Student: The target is human CAP-binding protein complex interacting protein 1 isoform a: GPHMATADRDILARLHKAVTSHYHAITQEFENFDTMKTNTISREEFRAICNRRVQILTDEQFDRLWNEMPVNAKGRLKYPDFLSRFSSETAATPMATGDSAVAQR

The starting nanobody, numbered sequentially along its chain, is: QVQLQESGGGLVQPGGSLRLSCAASGSISSKNIMGWYRQAPGKQREPVAISFSDSDANYAEPVKGRFTISRDNAQNKVYLQMNSLKPEDTAVYYCWLFHGPGSPSSWGQGTQVTVSS

Predicted structure:
Amino acid sequence: GPHMATADRDILARLHKAVTSHYHAITQEFENFDTMKTNTISREEFRAICNRRVQILTDEQFDRLWNEMPVNAKGRLKYPDFLSRFSSETAATPMATGDSAVAQR
Amino acid sequence: QVQLQESGGGLVQPGGSLRLSCAASGSISSKNIMGWYRQAPGKQREPVAISFSDSDANYAEPVKGRFTISRDNAQNKVYLQMNSLKPEDTAVYYCWLFHGPGSPSSWGQGTQVTVSS
Repeated sequence: GPHMATADRDILARLHKAVTSHYHAITQEFENFDTMKTNTISREEFRAICNRRVQILTDEQFDRLWNEMPVNAKGRLKYPDFLSRFSSETAATPMATGDSAVAQR
Repeated sequence: QVQLQESGGGLVQPGGSLRLSCAASGSISSKNIMGWYRQAPGKQREPVAISFSDSDANYAEPVKGRFTISRDNAQNKVYLQMNSLKPEDTAVYYCWLFHGPGSPSSWGQGTQVTVSS
């Protein structure tokens, strides 16, 4: 059967909390890495975000997490898909062009 | 191409302190993420401390409260202050630099730290 290395439950929970608590900051970090506007970032760039927002991850911890991420055939994270999955409590919010700088709303 | 050179390693007794230094051959900006990894014999290389900016850093759980990373961007250096050293801290310590989008990280050659009674 397939070998499925599952991510640590605690790390997944922390990642979900990081995304829901810091959604705009994390989205900005993705966009800053994605200078070519491909909607993807590299494995190492995603690891940097995790190390900053979740915890310093060992290679084994990160490998297990990475195996559950929406990665394309070139081995890059499709971060809009990631954000949609890990912000399910806000999943009803479309990709609004109008986050409209109306920050006070 | 940035080249990294570590220094400050050595033999120290448990409870002792060492300060590692890493010199970079090129300019380091506040946008560069820098840090320290270590590799003990027979183990995979693991991250120890990572600086995300001048005041924003994170640490692996086994070293929290004992190790402090700092950086001097003007001199292109990063430091690791290691206090209360334990035998399990014995490893080759590597300086690491993340260049940002699209570029592979840079690694130093490593400096040996041995904590032995």

Tutor: All structures and binding outcomes here are computed predictions, with nothing measured in an assay.

Student: What does D56E+G100P do?

Tutor: The binder's Asp56, in CDR2, forms a salt bridge with target Arg52, while Gly100 in CDR3 only grazes target Glu45. The mutant is predicted to boost binding and becomes the current lead. Glu56 keeps the bridge and also packs against Arg52, and Pro100 rests on target Phe33 and Glu45. The added packing may explain the gain, though neither change can be credited alone.

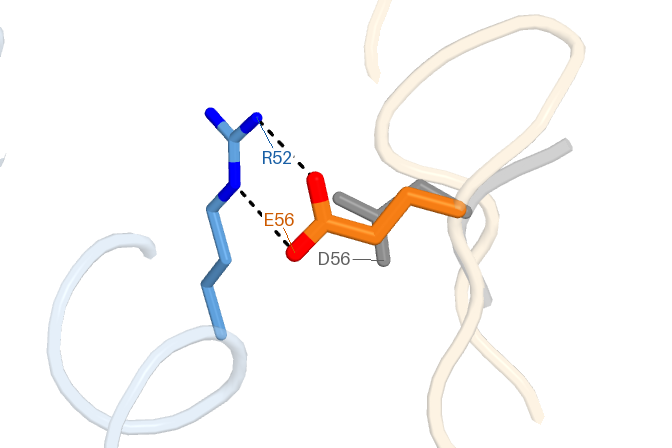
D56E beside target Arg52, with the old side chain gray, the new one orange and target residues blue. The close-ups each come from a single predicted structure, whose polar contacts are dashed; the description keeps to bonds found in a majority of the models.

Student: And K31S+E56D?

Tutor: The binder's Lys31, in CDR1, has no steady contact, and Glu56 pairs with target Arg52. The mutant scores about level with the current lead, which stays. Ser31 makes no lasting contact either, and Asp56 keeps the salt bridge without the packing. Either acid seems to serve.

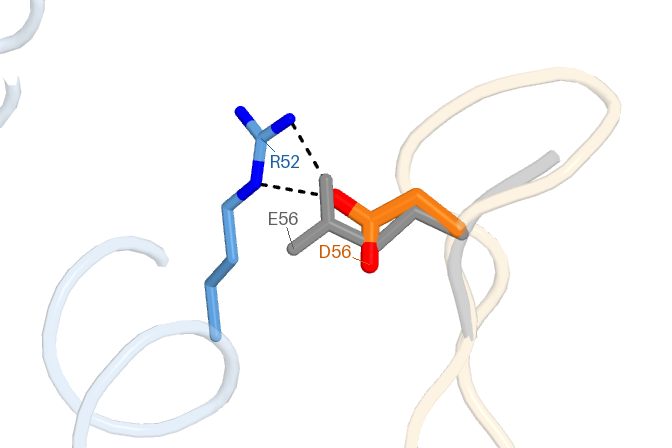
E56D beside target Arg52.

Student: What about F98A?

Tutor: Phe98, in the binder's CDR3, lies against target Phe33, Glu44, Glu45 and Ala48. This change is predicted to diminish binding sharply. No reliable bound arrangement emerges, probably because a methyl group cannot cover the surface the ring did.

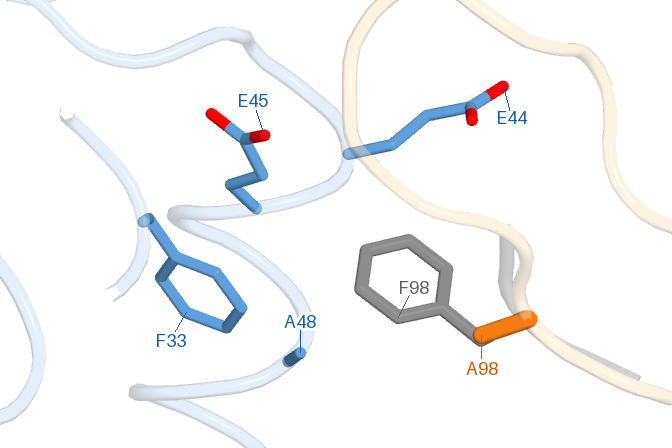
F98A overlaid on the current lead's pose, with target Phe33, Glu44, Glu45 and Ala48.

Student: How does N58W fare?

Tutor: The binder's Asn58, in CDR2, hydrogen-bonds to the backbone of target Asn51 and Arg52 and packs against Ile56. The mutant scores far below the current lead, and its placement is uncertain. A bulky indole probably cannot reproduce the small amide's close fit to that backbone.

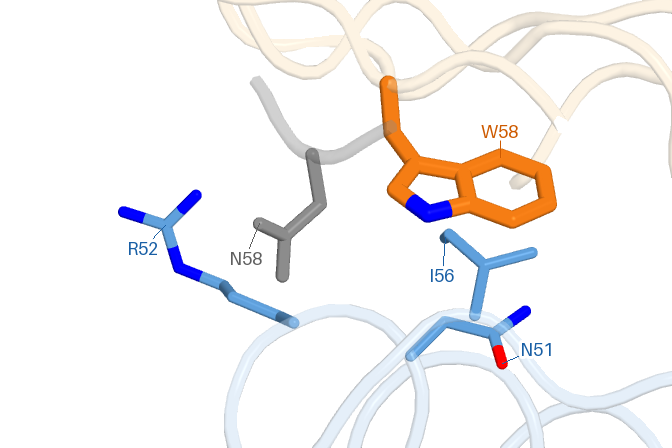
N58W with target Asn51, Arg52 and Ile56.

Student: And tryptophan elsewhere in CDR2, with F52W?

Tutor: The binder's Phe52 sits against target Asn51 and Arg52. The mutant is a much poorer predicted binder, with no dependable pose. Since tryptophan is also aromatic, the site may need the particular size and shape of a phenyl ring.

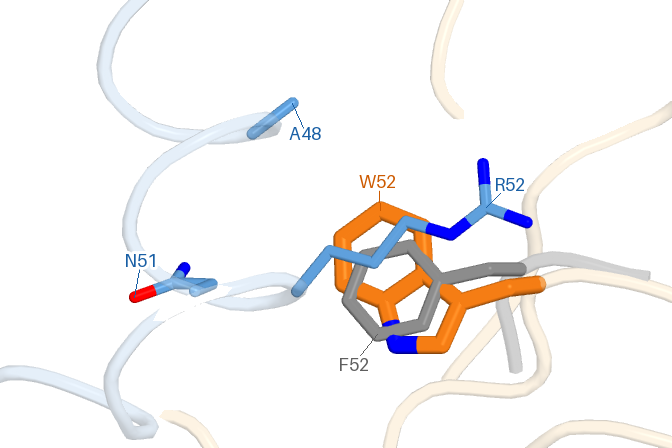
F52W with target Ala48, Asn51 and Arg52.

Student: What happens with E56R+F98L?

Tutor: The binder's Glu56 bridges to target Arg52, and Phe98 covers the patch around target Glu45. Together the changes are predicted to diminish binding. Arg56 puts a positive charge near Arg52, although binder Asp54 picks up a salt bridge there. Leu98 packs only on Glu45, and binder Pro100 loses target Phe33. Repulsion and reduced packing could both contribute.

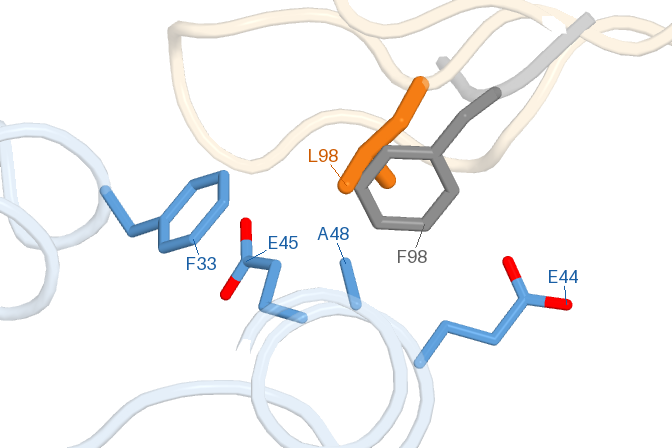
F98L with target Phe33, Glu44, Glu45 and Ala48.

Student: What about F52Q+N58E?

Tutor: Both binder residues meet target Asn51 and Arg52, Phe52 by packing and Asn58 through backbone hydrogen bonds. The mutant scores far below the current lead and cannot be placed with confidence. Glutamine gives up the ring, and glutamate lacks the amide's hydrogen-bond donor, so either could be responsible.

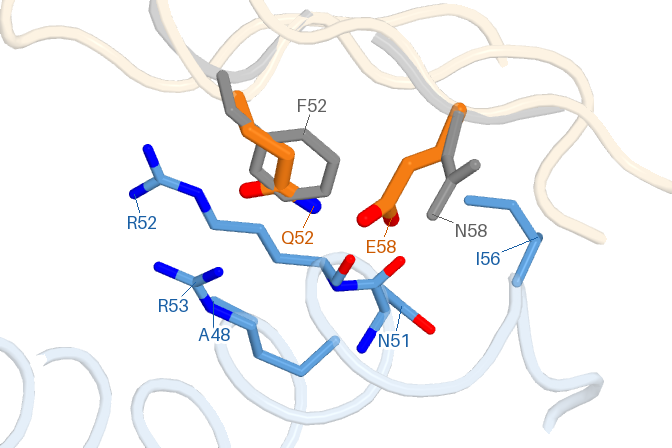
F52Q+N58E overlaid on the current lead's pose, with target Ala48, Asn51, Arg52, Arg53 and Ile56.

Student: How about I50L+P101V?

Tutor: Ile50, in the binder's CDR2, packs against target Asn51 and Ile56, while Pro101 in CDR3 brushes target Phe33, Thr35 and Glu45. This is a poorer predicted binder. Leu50 keeps the same partners, and Val101 only skims Thr35. The contacts change too little to explain the drop clearly.

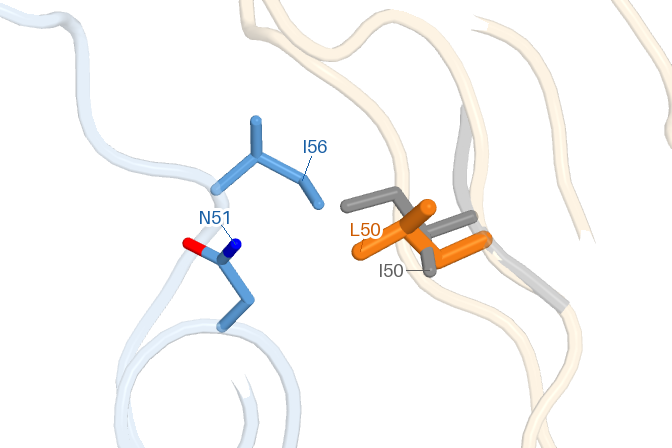
I50L with target Asn51 and Ile56.

Student: And F52L+P100L?

Tutor: The binder's Phe52 leans on target Asn51 and Arg52, and Pro100 on target Phe33 and Glu45. The pair is predicted to diminish binding greatly, leaving no trustworthy pose. Leucine is hydrophobic but offers neither a flat ring nor proline's backbone constraint, and either loss might matter.

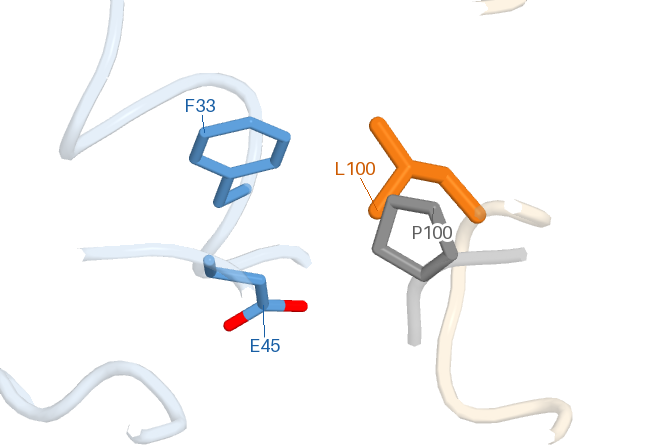
P100L overlaid on the current lead's pose, with target Phe33 and Glu45.

Student: What does N58S+F98Y do?

Tutor: The binder's Asn58 holds the target backbone at Asn51 and Arg52, and Phe98 lies on target Phe33, Glu44, Glu45 and Ala48. The mutant falls far below the current lead, with no convincing arrangement. Serine may be too short to reach the backbone, or tyrosine's hydroxyl may fit badly.

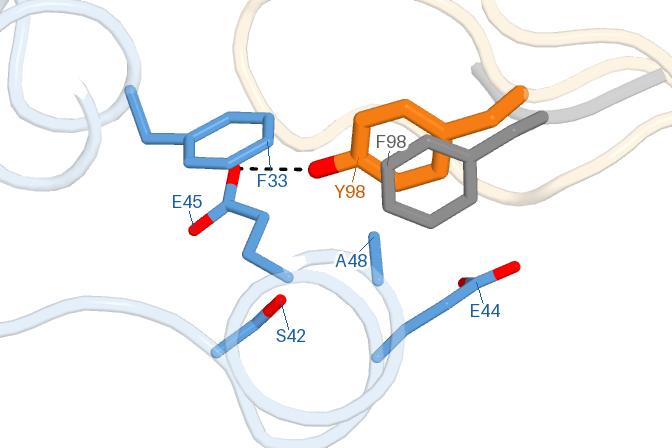
F98Y with target Phe33, Ser42, Glu44, Glu45 and Ala48.

Student: What about S103G?

Tutor: Ser103, in the binder's CDR3, has no steady contact with the target. The mutant is a better predicted binder and becomes the current lead. Gly103 just grazes target Glu44, and binder Phe98 loses its contact with target Phe33. These contacts do not explain the gain; perhaps glycine lets the loop adopt a more comfortable shape.

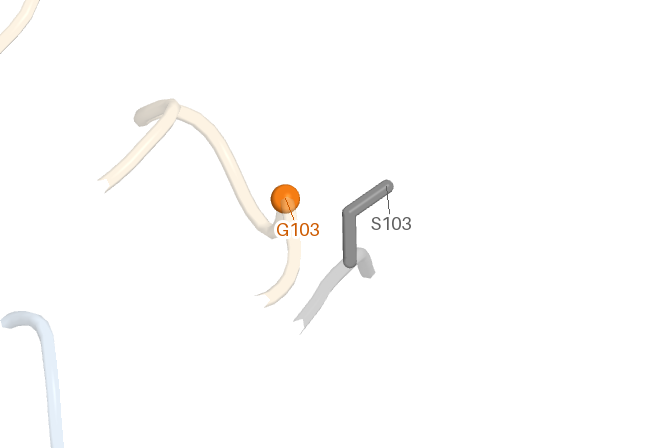
S103G, with no target residue close enough to be drawn.

Student: And F98L+P101G?

Tutor: In the current lead, binder Phe98 packs on target Glu44 and Glu45, and binder Pro101 on target Phe33 and Thr35. Predicted binding is essentially unchanged, so neither change is kept. Leu98 reaches Phe33, Glu44 and Glu45, and the Gly101 backbone hydrogen-bonds to Glu45. Binder Ile33 gains contact with target Phe33 as Pro100 loses it. Position 98 apparently need not be aromatic, at least alongside these glycines.

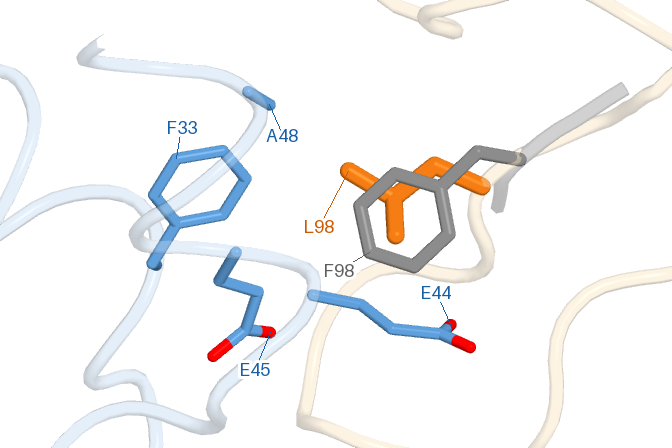
F98L with target Phe33, Glu44, Glu45 and Ala48.

Student: How does F52S+P101A fare?

Tutor: The binder's Phe52 covers target Asn51 and Arg52, while Pro101 touches target Phe33 and Thr35. The mutant is a far poorer predicted binder, without a credible pose. Losing Phe52 is the likelier cause, since the previous mutant tolerates losing Pro101, but the changes are not separated.

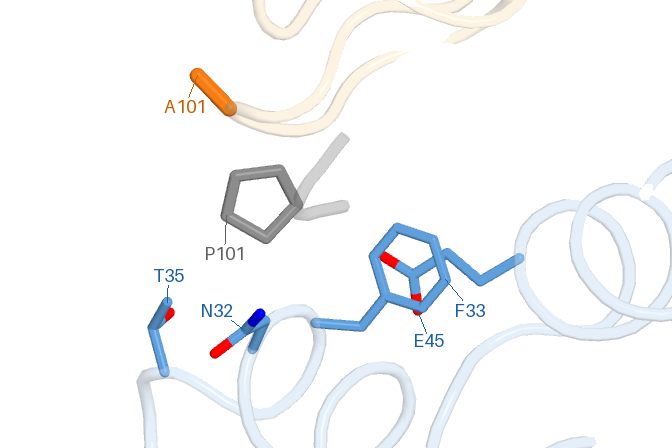
P101A overlaid on the current lead's pose, with target Asn32, Phe33, Thr35 and Glu45.

Student: What about P100I+S105R?

Tutor: In the binder's CDR3, Pro100 rests on target Phe33 and Ser105 hydrogen-bonds to target Glu44. This mutant scores below the current lead. Ile100 still meets Phe33, and Arg105 forms a salt bridge with Glu44 but also approaches target Arg47. Binder Tyr37 gains hydrogen bonds to target Arg47 and Asp59, while binder Glu56 stops packing on target Arg52. Repulsion or the loss of proline's rigidity may outweigh the new bonds.

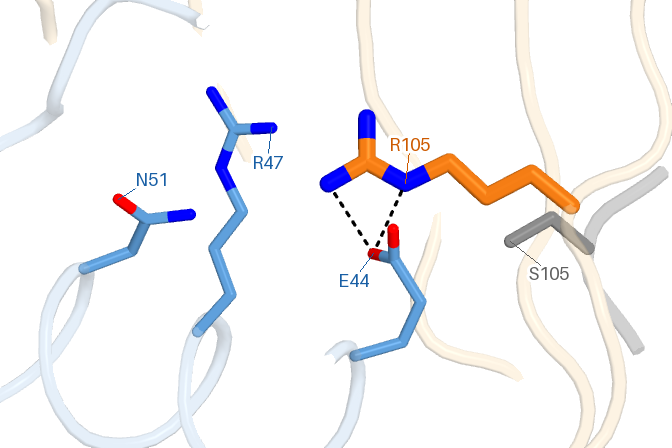
S105R with target Glu44, Arg47 and Asn51.

Student: And F52Y+F98P?

Tutor: The binder's Phe52 packs on target Asn51 and Arg52, and Phe98 on target Glu44 and Glu45. The changes are predicted to diminish binding severely, and the pose is unresolved. Proline removes a large side chain and may distort CDR3, so tyrosine at 52 cannot be judged separately.

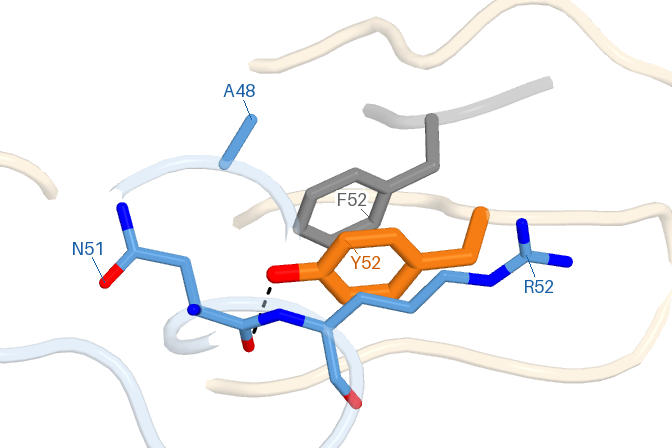
F52Y with target Ala48, Asn51 and Arg52.

Student: What happens with H99R+P101G?

Tutor: His99, in the binder's CDR3, makes no lasting contact, and Pro101 lies against target Phe33 and Thr35. The mutant scores above the current lead and replaces it. Arg99 has no steady partner either. The Gly101 backbone hydrogen-bonds to target Glu45, while binder Gly102 gives up such a bond. Loop shape or longer-range attraction between arginine and the target's glutamates might help, but the contacts do not settle it.

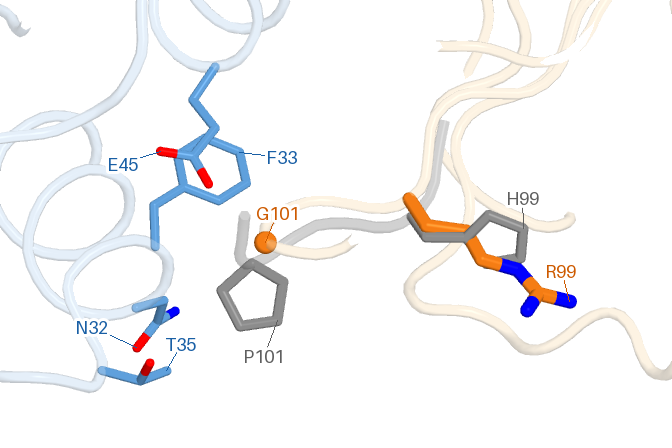
H99R+P101G with target Asn32, Phe33, Thr35 and Glu45.

Student: How about I50P?

Tutor: The binder's Ile50 nestles against target Asn51 and Ile56. The mutant is a much poorer predicted binder, with no reliable placement. Proline probably reduces that packing and disturbs the strand leading to binder Phe52.

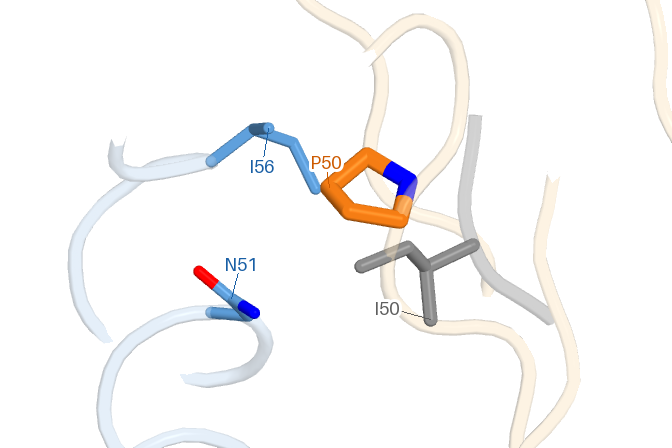
I50P overlaid on the current lead's pose, with target Asn51 and Ile56.

Student: And P104K?

Tutor: Pro104, in the binder's CDR3, has no stable target contact. The mutant scores about the same as the current lead, which is retained. Lys104 finds no partner, although binder Phe98 gains contact with target Ala48 and binder Gly102 bonds to target Glu45. The side chain at 104 seems to matter little.

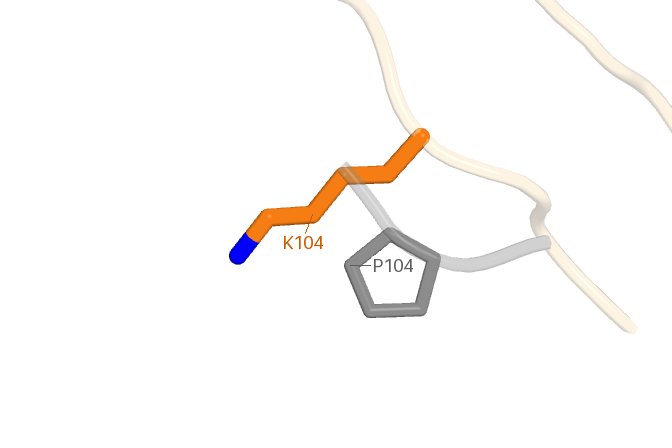
P104K, with no target residue close enough to be drawn.

Student: Which design comes out best overall?

Tutor: The one carrying D56E+H99R+G100P+P101G+S103G. It is a far better predicted binder than the start, with a confidently modelled interface. Its sequence is: QVQLQESGGGLVQPGGSLRLSCAASGSISSKNIMGWYRQAPGKQREPVAISFSDSEANYAEPVKGRFTISRDNAQNKVYLQMNSLKPEDTAVYYCWLFRPGGGPSSWGQGTQVTVSS

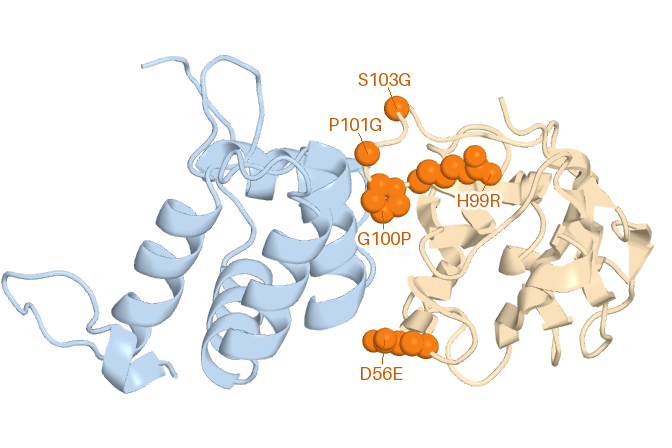
The final complex, with the target pale blue, the binder pale orange and side chains that differ from the start as orange spheres.

Student: What does this target want from a binder?

Tutor: The predictions favor covering two patches. At the first, the binder's framework Pro47 packs on target Ile56 and Thr58, its hydrophobic Ile50 on Asn51 and Ile56, and the ring of its Phe52 on Asn51 and Arg52. The small amide of binder Asn58 bonds to the target's Asn51 backbone, and an acid at binder position 56, either Glu or Asp, pairs with target Arg52.

At the second, they favor a large hydrophobic side chain at binder position 98 against target Glu44 and Glu45, with Phe preferred and Leu tolerated in one setting. Binder Pro100 rests on target Phe33, and the backbone of binder Gly101 bonds to target Glu45. Glycine at binder position 103 helps, and Arg99 is favored together with Gly101.

The predictions argue against alanine at binder position 98, proline at 50 and tryptophan at 52 or 58. Every mutant replacing Phe52 or Asn58 fares much worse, though most carry another change too. Positive charges near target Arg52 or Arg47 also look unfavorable, on evidence from paired changes only.